# Substitutions in a nanobody against ferrous iron transport protein A

The target is ferrous iron transport protein A from Bacillota.

Target sequence: MEGNLDREPETATLSDLRLGQTGVMRSVNATGMVRNRLLDLGFLPGTRVTAVRRAPLGDPTAYRVRGAVLALRHEDASRVIAEPIPDLHMEAKQC

Starting nanobody, numbered sequentially: EVQLVESGGGLVQAGGSLRLSCAASGRTSRTNAMGWFRQAPGKERTFVARIYWYVDLTYYADSVKGRFTISRDNAKNTVYLQMNSLKPEDTAIYYCAAKSPNPYYPNQYYWGQGTQVTVSS

This is the structural model for those sequences.
């Protein structure tokens, strides 16, 4: 028994990814230049994204999308909905 | 750092309503989500509700869905929890929480001091 009925859901934004963690993009709630840059990279639902490094002060974060690297500030990354892929579930699902 | 101050707790009869407020100060521009947790006496702290700051996402624990509503006022950096149809089982210390902008632990929270909610029958 897990001991509680009320668990925090895992649904997250891109900014919730830990370094090295991969997520699956769901939607972009951004406008202007950030939106245009994401569209130029072919940003689509179902596209995988990985947080690959962060600047020394913790912002911006570099994300790998379709082989390209895109740096996003925390506020902009927080406007992108992405579901984290757990390591255990990723192994089970990718085969 | 982010500082959180809760208010609005108190004593209310079952079936009644309360509205909790949580004002955030400090580096609030780096918080992507805020929410509420609660802790009943002798029990572990459990999730109540979460609202994302930059996207239109809200989440509720099953035990409060349909009775509680989380909302935000971006201009005041404040999150609210409207609690309706209160039950004695809702009695707890309610804690405001903000997700930390820590680059290595993005899912850790800053916590408020808590506000007591007591629901009498």
């Amino acid at each position: 028994m897990e001991g509680n009925l009320d668990r925090e859901p895992e649904t997250a934004t891109l900014s919730d990814l830990r370094l090295g963690q991969t997520g699956v993009m769901r939607s972009v709630n951004a406008t202007g230049m950030v939106r245009n840059r994401l569209l130029d990279l072919g940003f689509l639902p179902g596209t995988r994204v990985t947080a690959v490094r962060r600047a020394p002060l913790g912002d911006p974060t570099a994300y790998r999308v379709r082989g390209a690297v895109l740096a996003l500030r925390h506020e902009d990354a927080s406007r992108v909905i992405a579901e984290p892929i757990p390591d255990l579930h990723m192994e089970a699902k990718q085969c | 750092e982010v500082q959180l101050v809760e208010s609005g707790g108190g004593l209310v009869q079952a079936g009644g309503s309360l509205r909790l407020s949580c004002a955030a100060s400090g580096r609030t521009s780096r918080t992507n989500a805020m929410g509420w947790f609660r802790q009943a006496p002798g029990k572990e702290r459990t999730f109540v509700a979460r609202i994302y700051w930059y996207v239109d996402l809200t989440y509720y624990a099953d035990s409060v869905k349909g009775r509680f509503t989380i909302s935000r006022d971006n201009a005041k950096n404040t999150v609210y929890l409207q609690m309706n149809s209160l039950k004695p089982e809702d009695t707890a210390i309610y804690y405001c929480a903000a997700k930390s902008p820590n680059p290595y632990y993005p899912n850790q929270y800053y916590w408020g001091q808590g506000t007591q909610v007591t629901v009498s029958s």

All structures and binding effects described here are computed predictions rather than measurements.

## Step 1: N to P at position 32

Following this CDR1 substitution, the complex shows impaired predicted binding. Binder N32 hydrogen-bonds to target S15 and D16, and the variant cannot be placed reliably. Proline's lack of a hydrogen-bond donor is a plausible cause. The starting design remains the template, the best design so far.

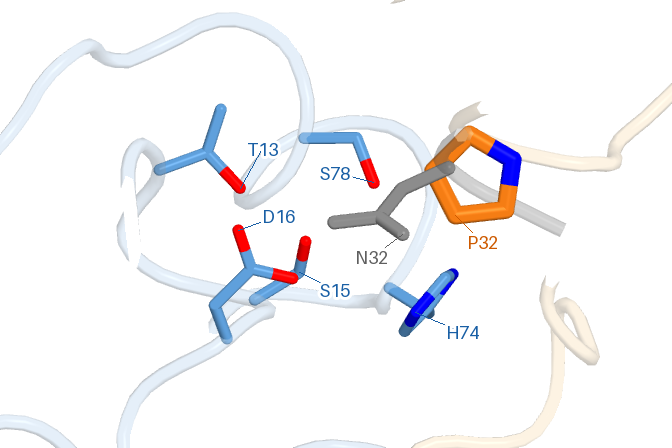
N to P at position 32, with the old side chain gray, the new one orange, and target S15, D16 and neighbours blue. Only one of the repeated predictions is pictured each time, with dashes for its possible hydrogen bonds; the text counts only contacts that most of the models share.

## Step 2: R to Q at position 50

What this CDR2 substitution does is reduce predicted binding. Binder R50 forms a salt bridge with target E8 and hydrogen-bonds to the backbone of P9. Shorter, neutral glutamine cannot supply the charge pair, which may explain why its pose is uncertain.

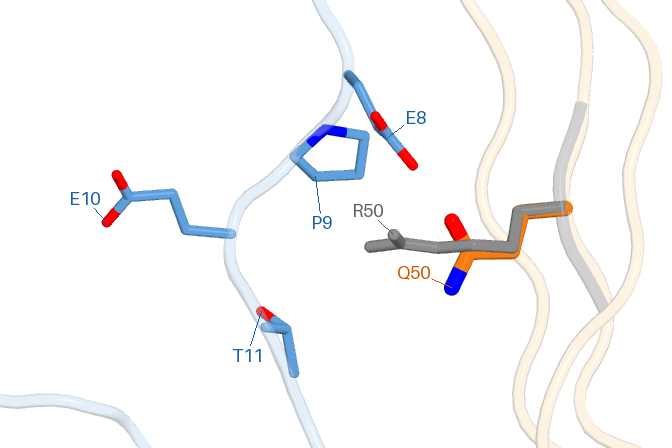
R to Q at position 50, overlaid on the earlier pose beside target E8 to T11.

## Step 3: Y to T at position 59

Predicted affinity after this substitution is reduced. Binder Y59 rests against target P9 and T11, while the variant has no dependable pose. Aromatic rings stack well on proline, and threonine is probably too short to compensate.

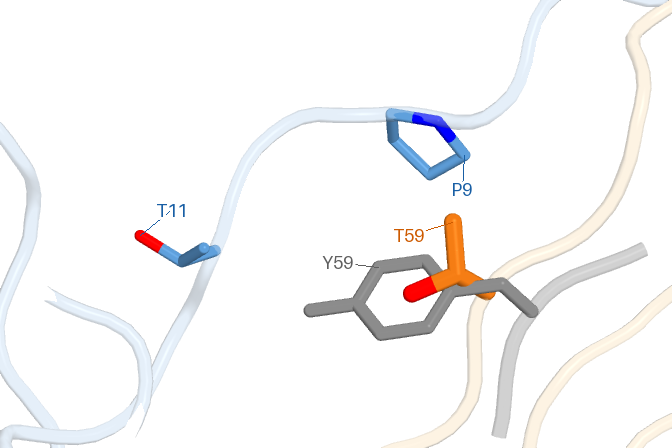
Y to T at position 59, with target P9 and T11.

## Step 4: Y to R at position 54

Following this substitution, modelled binding is impaired. Binder Y54 lies against target E75, S78 and R79, and its backbone hydrogen-bonds to target N29. Arginine yields no clear binding mode, perhaps because it removes the ring and brings positive charge near R79.

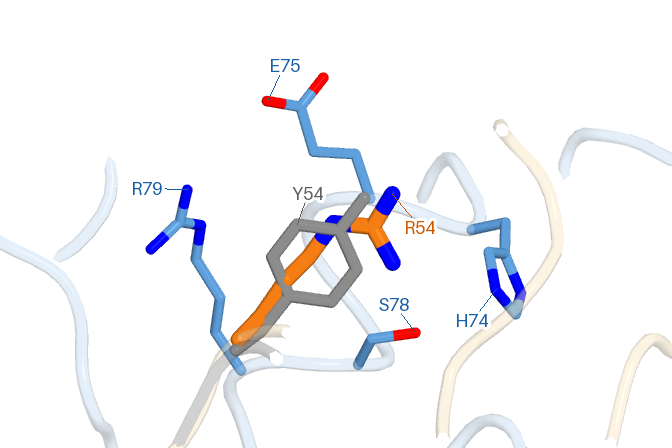
Y to R at position 54, with target H74, E75, S78 and R79.

## Step 5: A to Y at position 33

This substitution boosts predicted binding, and the variant becomes the template. Alanine makes no lasting contact, and tyrosine only grazes target E8 and D16. However, binder R50 gains a hydrogen bond to the backbone of target E10, and binder Y52 gains one to that of A12, along with packing. The larger residue may help by settling its neighbours.

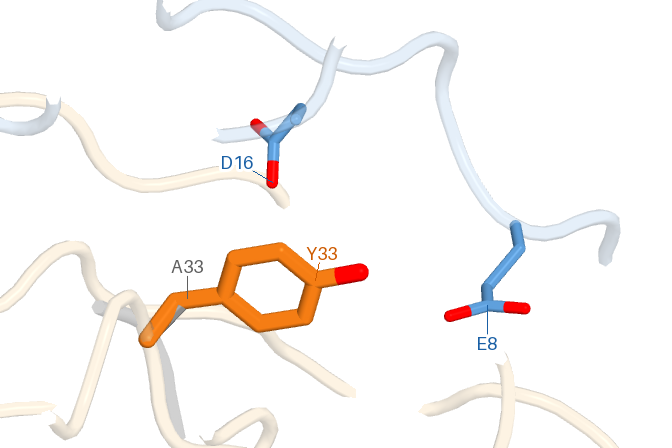
A to Y at position 33, with target E8 and D16.

## Step 6: Y to S at position 104

Predicted affinity after this CDR3 substitution is improved, and serine joins the template. Tyrosine has no persistent target contact and serine merely brushes target R54, so the contacts do not explain the gain.

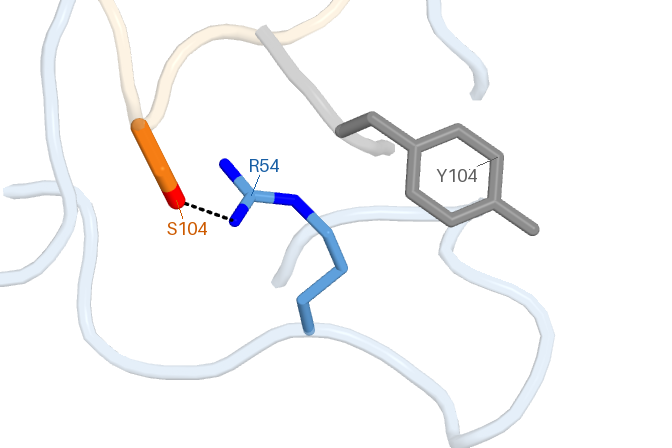
Y to S at position 104 near target R54, with the old binder overlaid on the new pose.

## Step 7: Y to W at position 54, Y to I at 59, P to W at 103

Following these substitutions, predicted binding is greatly impaired. In the template, binder Y54 covers the target helix around S78, Y59 meets target P9, and P103 meets target R54. No reliable pose emerges, and the loss cannot be assigned to one change.

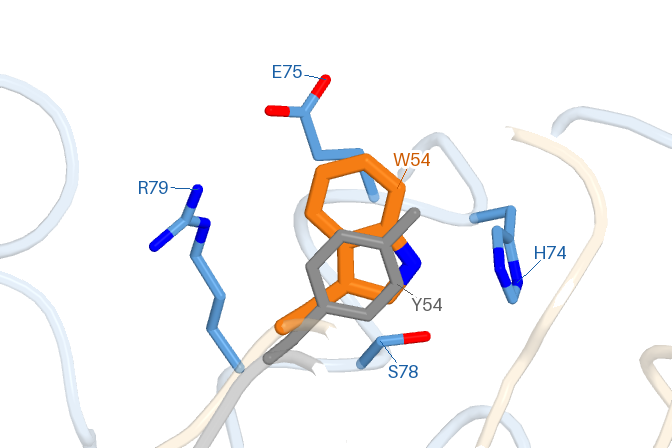
Y to W at position 54, with target H74, E75, S78 and R79.

## Step 8: N to L at position 32, Y to K at 33, Y to N at 109

Together these substitutions sharply reduce predicted binding. Binder N32 hydrogen-bonds to target T13, S15 and D16, binder Y33 makes only glancing contact, and Y109 both packs against and hydrogen-bonds to target E8. Losing these bonds could be responsible, although the variant's placement is unresolved.

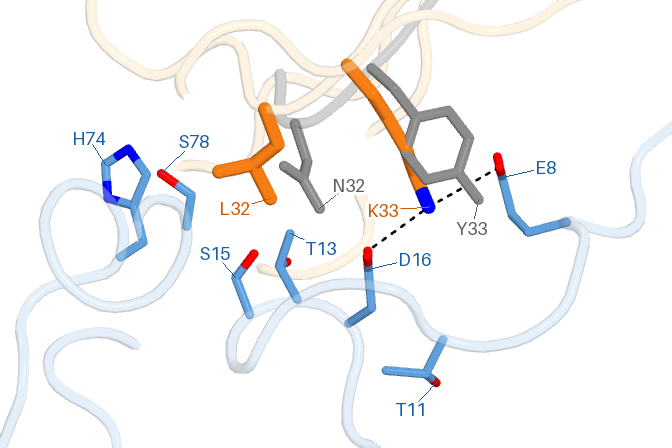
N to L at position 32 and Y to K at 33, with target residues including E8, T13, S15 and D16.

## Step 9: Y to M at position 52, K to Q at 99, P to S at 106

Predicted affinity after these substitutions is reduced. Binder Q99 and S106 both gain hydrogen bonds to target D16, and CDR1 gains contacts with target T13 and H74. However, methionine loses the hold of Y52 on target A12 and T13, position 106 leaves target R18, and binder R50 loses its bond to E10. The losses apparently outweigh the additions.

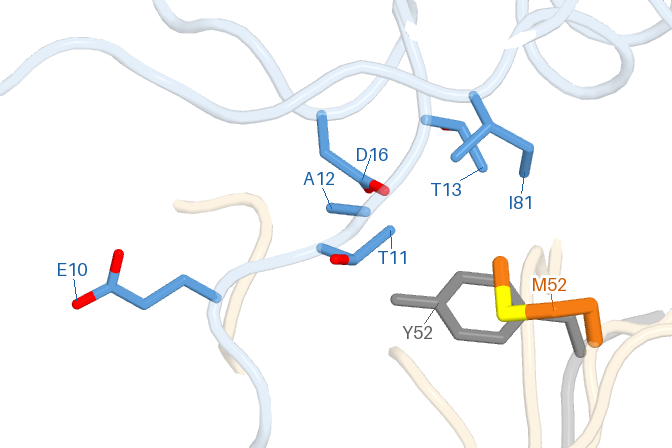
Y to M at position 52, with target E10 to T13, D16 and I81.

## Step 10: D to P at position 56, K to R at 99, N to D at 102

Following these substitutions, the complex shows improved predicted binding, and all three enter the template. Binder P56 just reaches target N29, R99 skims target D16 as lysine does, and position 102 still lacks a steady partner. Proline might stiffen CDR2, but the contacts offer no explanation and no substitution is isolated.

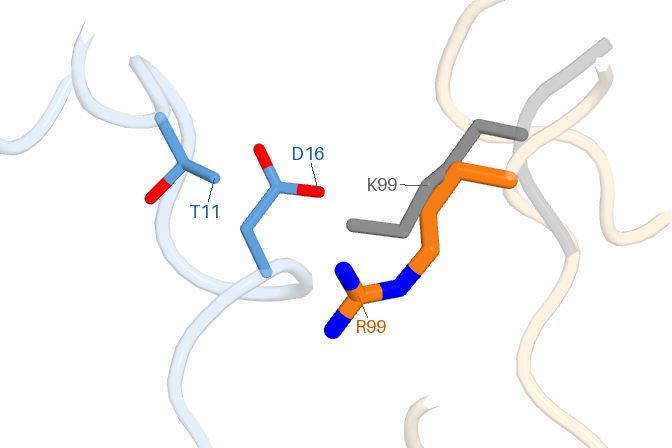
K to R at position 99, with target T11 and D16.

## Step 11: S to N at position 29, W to V at 53

What this pair does is boost predicted binding, and both are carried forward. Binder position 29 gives up a faint contact with target H74, and position 53 has no stable contact before or after. The gain has no evident source at the interface.

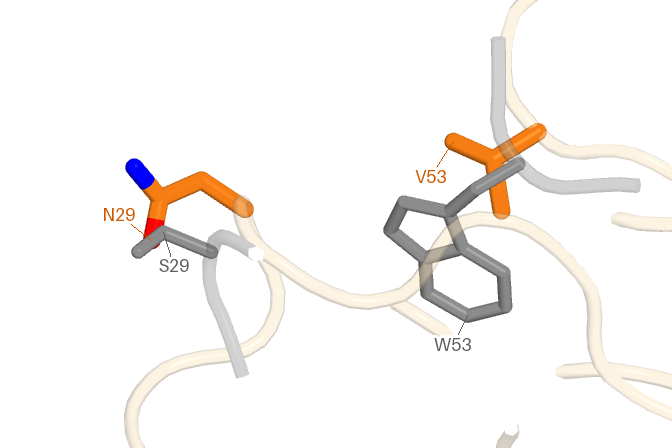
S to N at position 29 and W to V at 53, with no target residue close enough to draw.

## Step 12: R to K at position 30, N to T at 32

Predicted affinity after these substitutions is about unchanged, so the template stays. Where arginine only grazes target H74, binder K30 engages it and forms a salt bridge with target D59. Binder T32 keeps the hydrogen bond to D16 but loses those to T13 and S15. Elsewhere, binder F47 gains a backbone bond while Y54 and P103 lose some packing. Gains and losses may cancel.

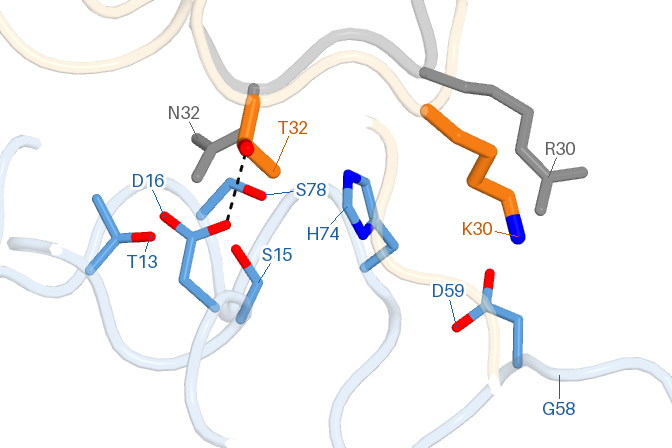
R to K at position 30 and N to T at 32, with target residues including D16, D59 and H74.

## Step 13: V to S at position 55, Y to R at 59

Following these substitutions, modelled binding is severely impaired. Binder V55 nestles against target N29, R79 and I81, and binder Y59 against P9. The variant has no trustworthy pose, and both replacements are probably too polar for these packing roles.

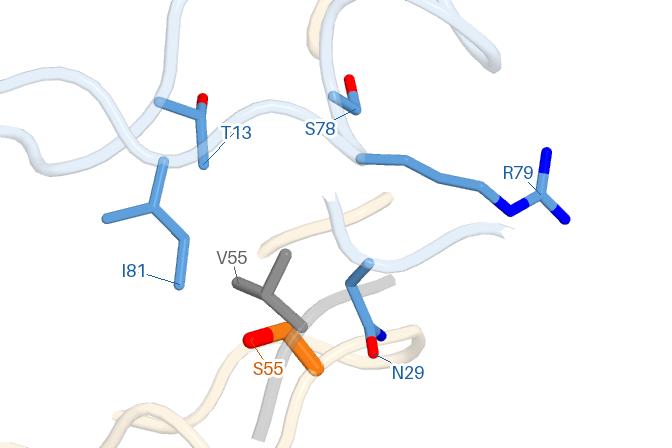
V to S at position 55, overlaid on the earlier pose near target N29, R79 and I81.

## Step 14: N to R at position 107

This substitution greatly reduces predicted binding. Asparagine lightly touches target E8, whereas arginine sits close to target R18. Repulsion between like charges is the likely cause. Binder P103 also loses its packing against target D16, although binder V55 and P101 gain contacts.

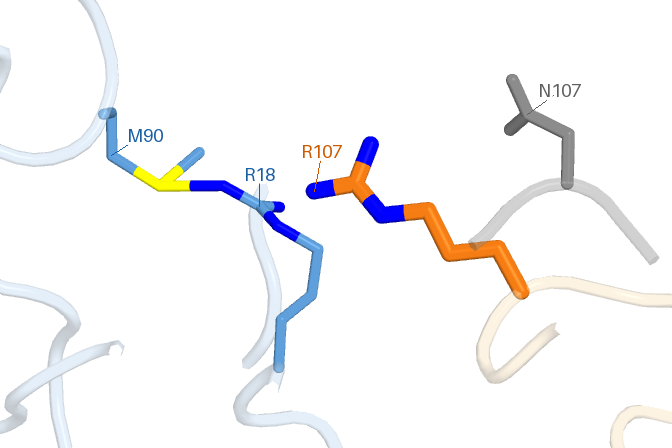
N to R at position 107 near target R18 and M90, with the old binder overlaid on the new pose.

## Step 15: N to I at position 32

Predicted affinity after this substitution is much reduced. Isoleucine trades the hydrogen bonds to target T13, S15 and D16 for packing against S15 and H74. The pose shifts, and binder R50 and P103 lose contacts. Since the two side chains are broadly similar in size, this site appears to need polarity.

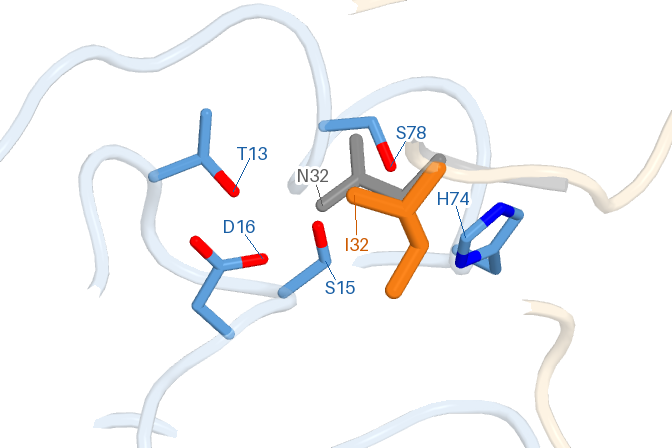
N to I at position 32, with target T13, S15, D16, H74 and S78.

## Step 16: Y to I at position 52, Y to W at 54, Y to I at 59

Following these substitutions, predicted binding is heavily impaired. The binder's three tyrosines cover target A12 and T13, the helix around S78, and P9, respectively. Their shapes probably matter, but the variant finds no convincing pose and their shares cannot be separated.

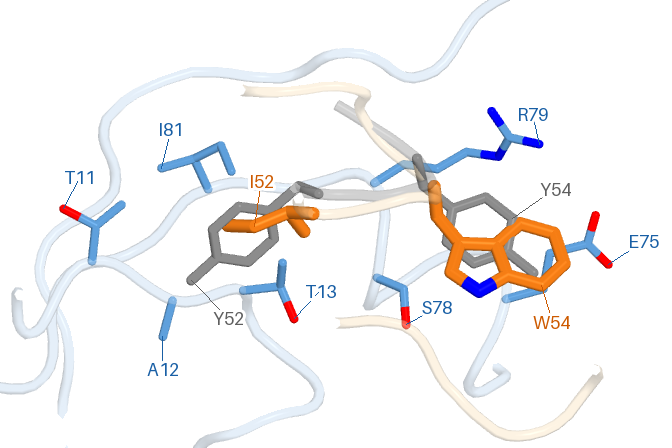
Y to I at position 52 and Y to W at 54, with target residues including A12, T13, S78 and R79.

## Step 17: N to R at position 32, Y to F at 54, Y to R at 59

What this combination does is sharply reduce predicted binding. It puts a long, charged residue in the polar site at target D16, removes the hydroxyl of binder Y54, and replaces the ring on target P9. The resulting geometry is uncertain, and any of these changes could contribute.

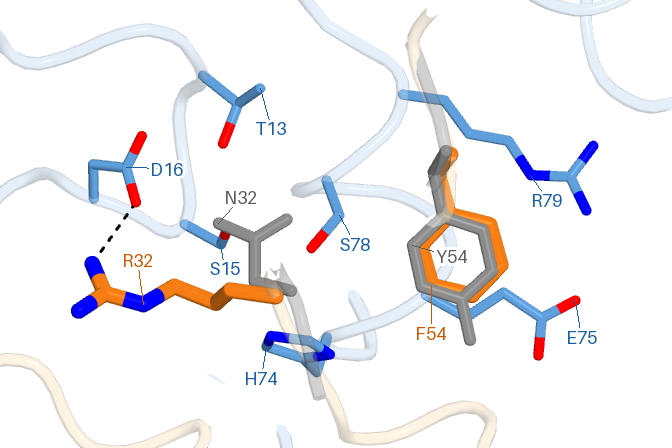
N to R at position 32 and Y to F at 54, with target residues including S15, D16, E75 and R79.

## The final design

The best design is the template from step 11, which carries the substitutions of steps 5, 6, 10 and 11. It is predicted to bind far better than the start, with a confidently modelled interface.

Final sequence: EVQLVESGGGLVQAGGSLRLSCAASGRTNRTNYMGWFRQAPGKERTFVARIYVYVPLTYYADSVKGRFTISRDNAKNTVYLQMNSLKPEDTAIYYCAARSPDPSYPNQYYWGQGTQVTVSS

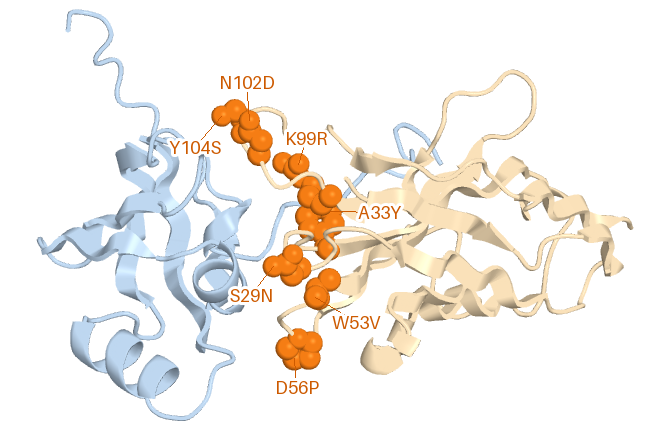
The final complex, with the target pale blue, the binder pale orange and the substituted side chains as orange spheres.

## What this target wants from a binder

The predictions favor keeping the binder's central contacts: a compact hydrogen-bonding residue at 32 for target T13, S15 and D16, arginine at 50 for target E8, and tyrosines at 54 and 59 for the S78 helix and P9. Binder Y52, V55 and Y109 also appear worth keeping, although they are changed only in combinations. Binder F37, F47, L57, A61 and S63 contribute contacts but are untested.

Predicted gains come from positions with little direct contact: tyrosine at 33, serine at 104, and the grouped changes at 56, 99 and 102 and at 29 and 53. The predictions disfavor proline or hydrophobic residues at 32, loss of the charge at 50, replacement of the contacting CDR2 tyrosines, and positive charge at 107 beside target R18.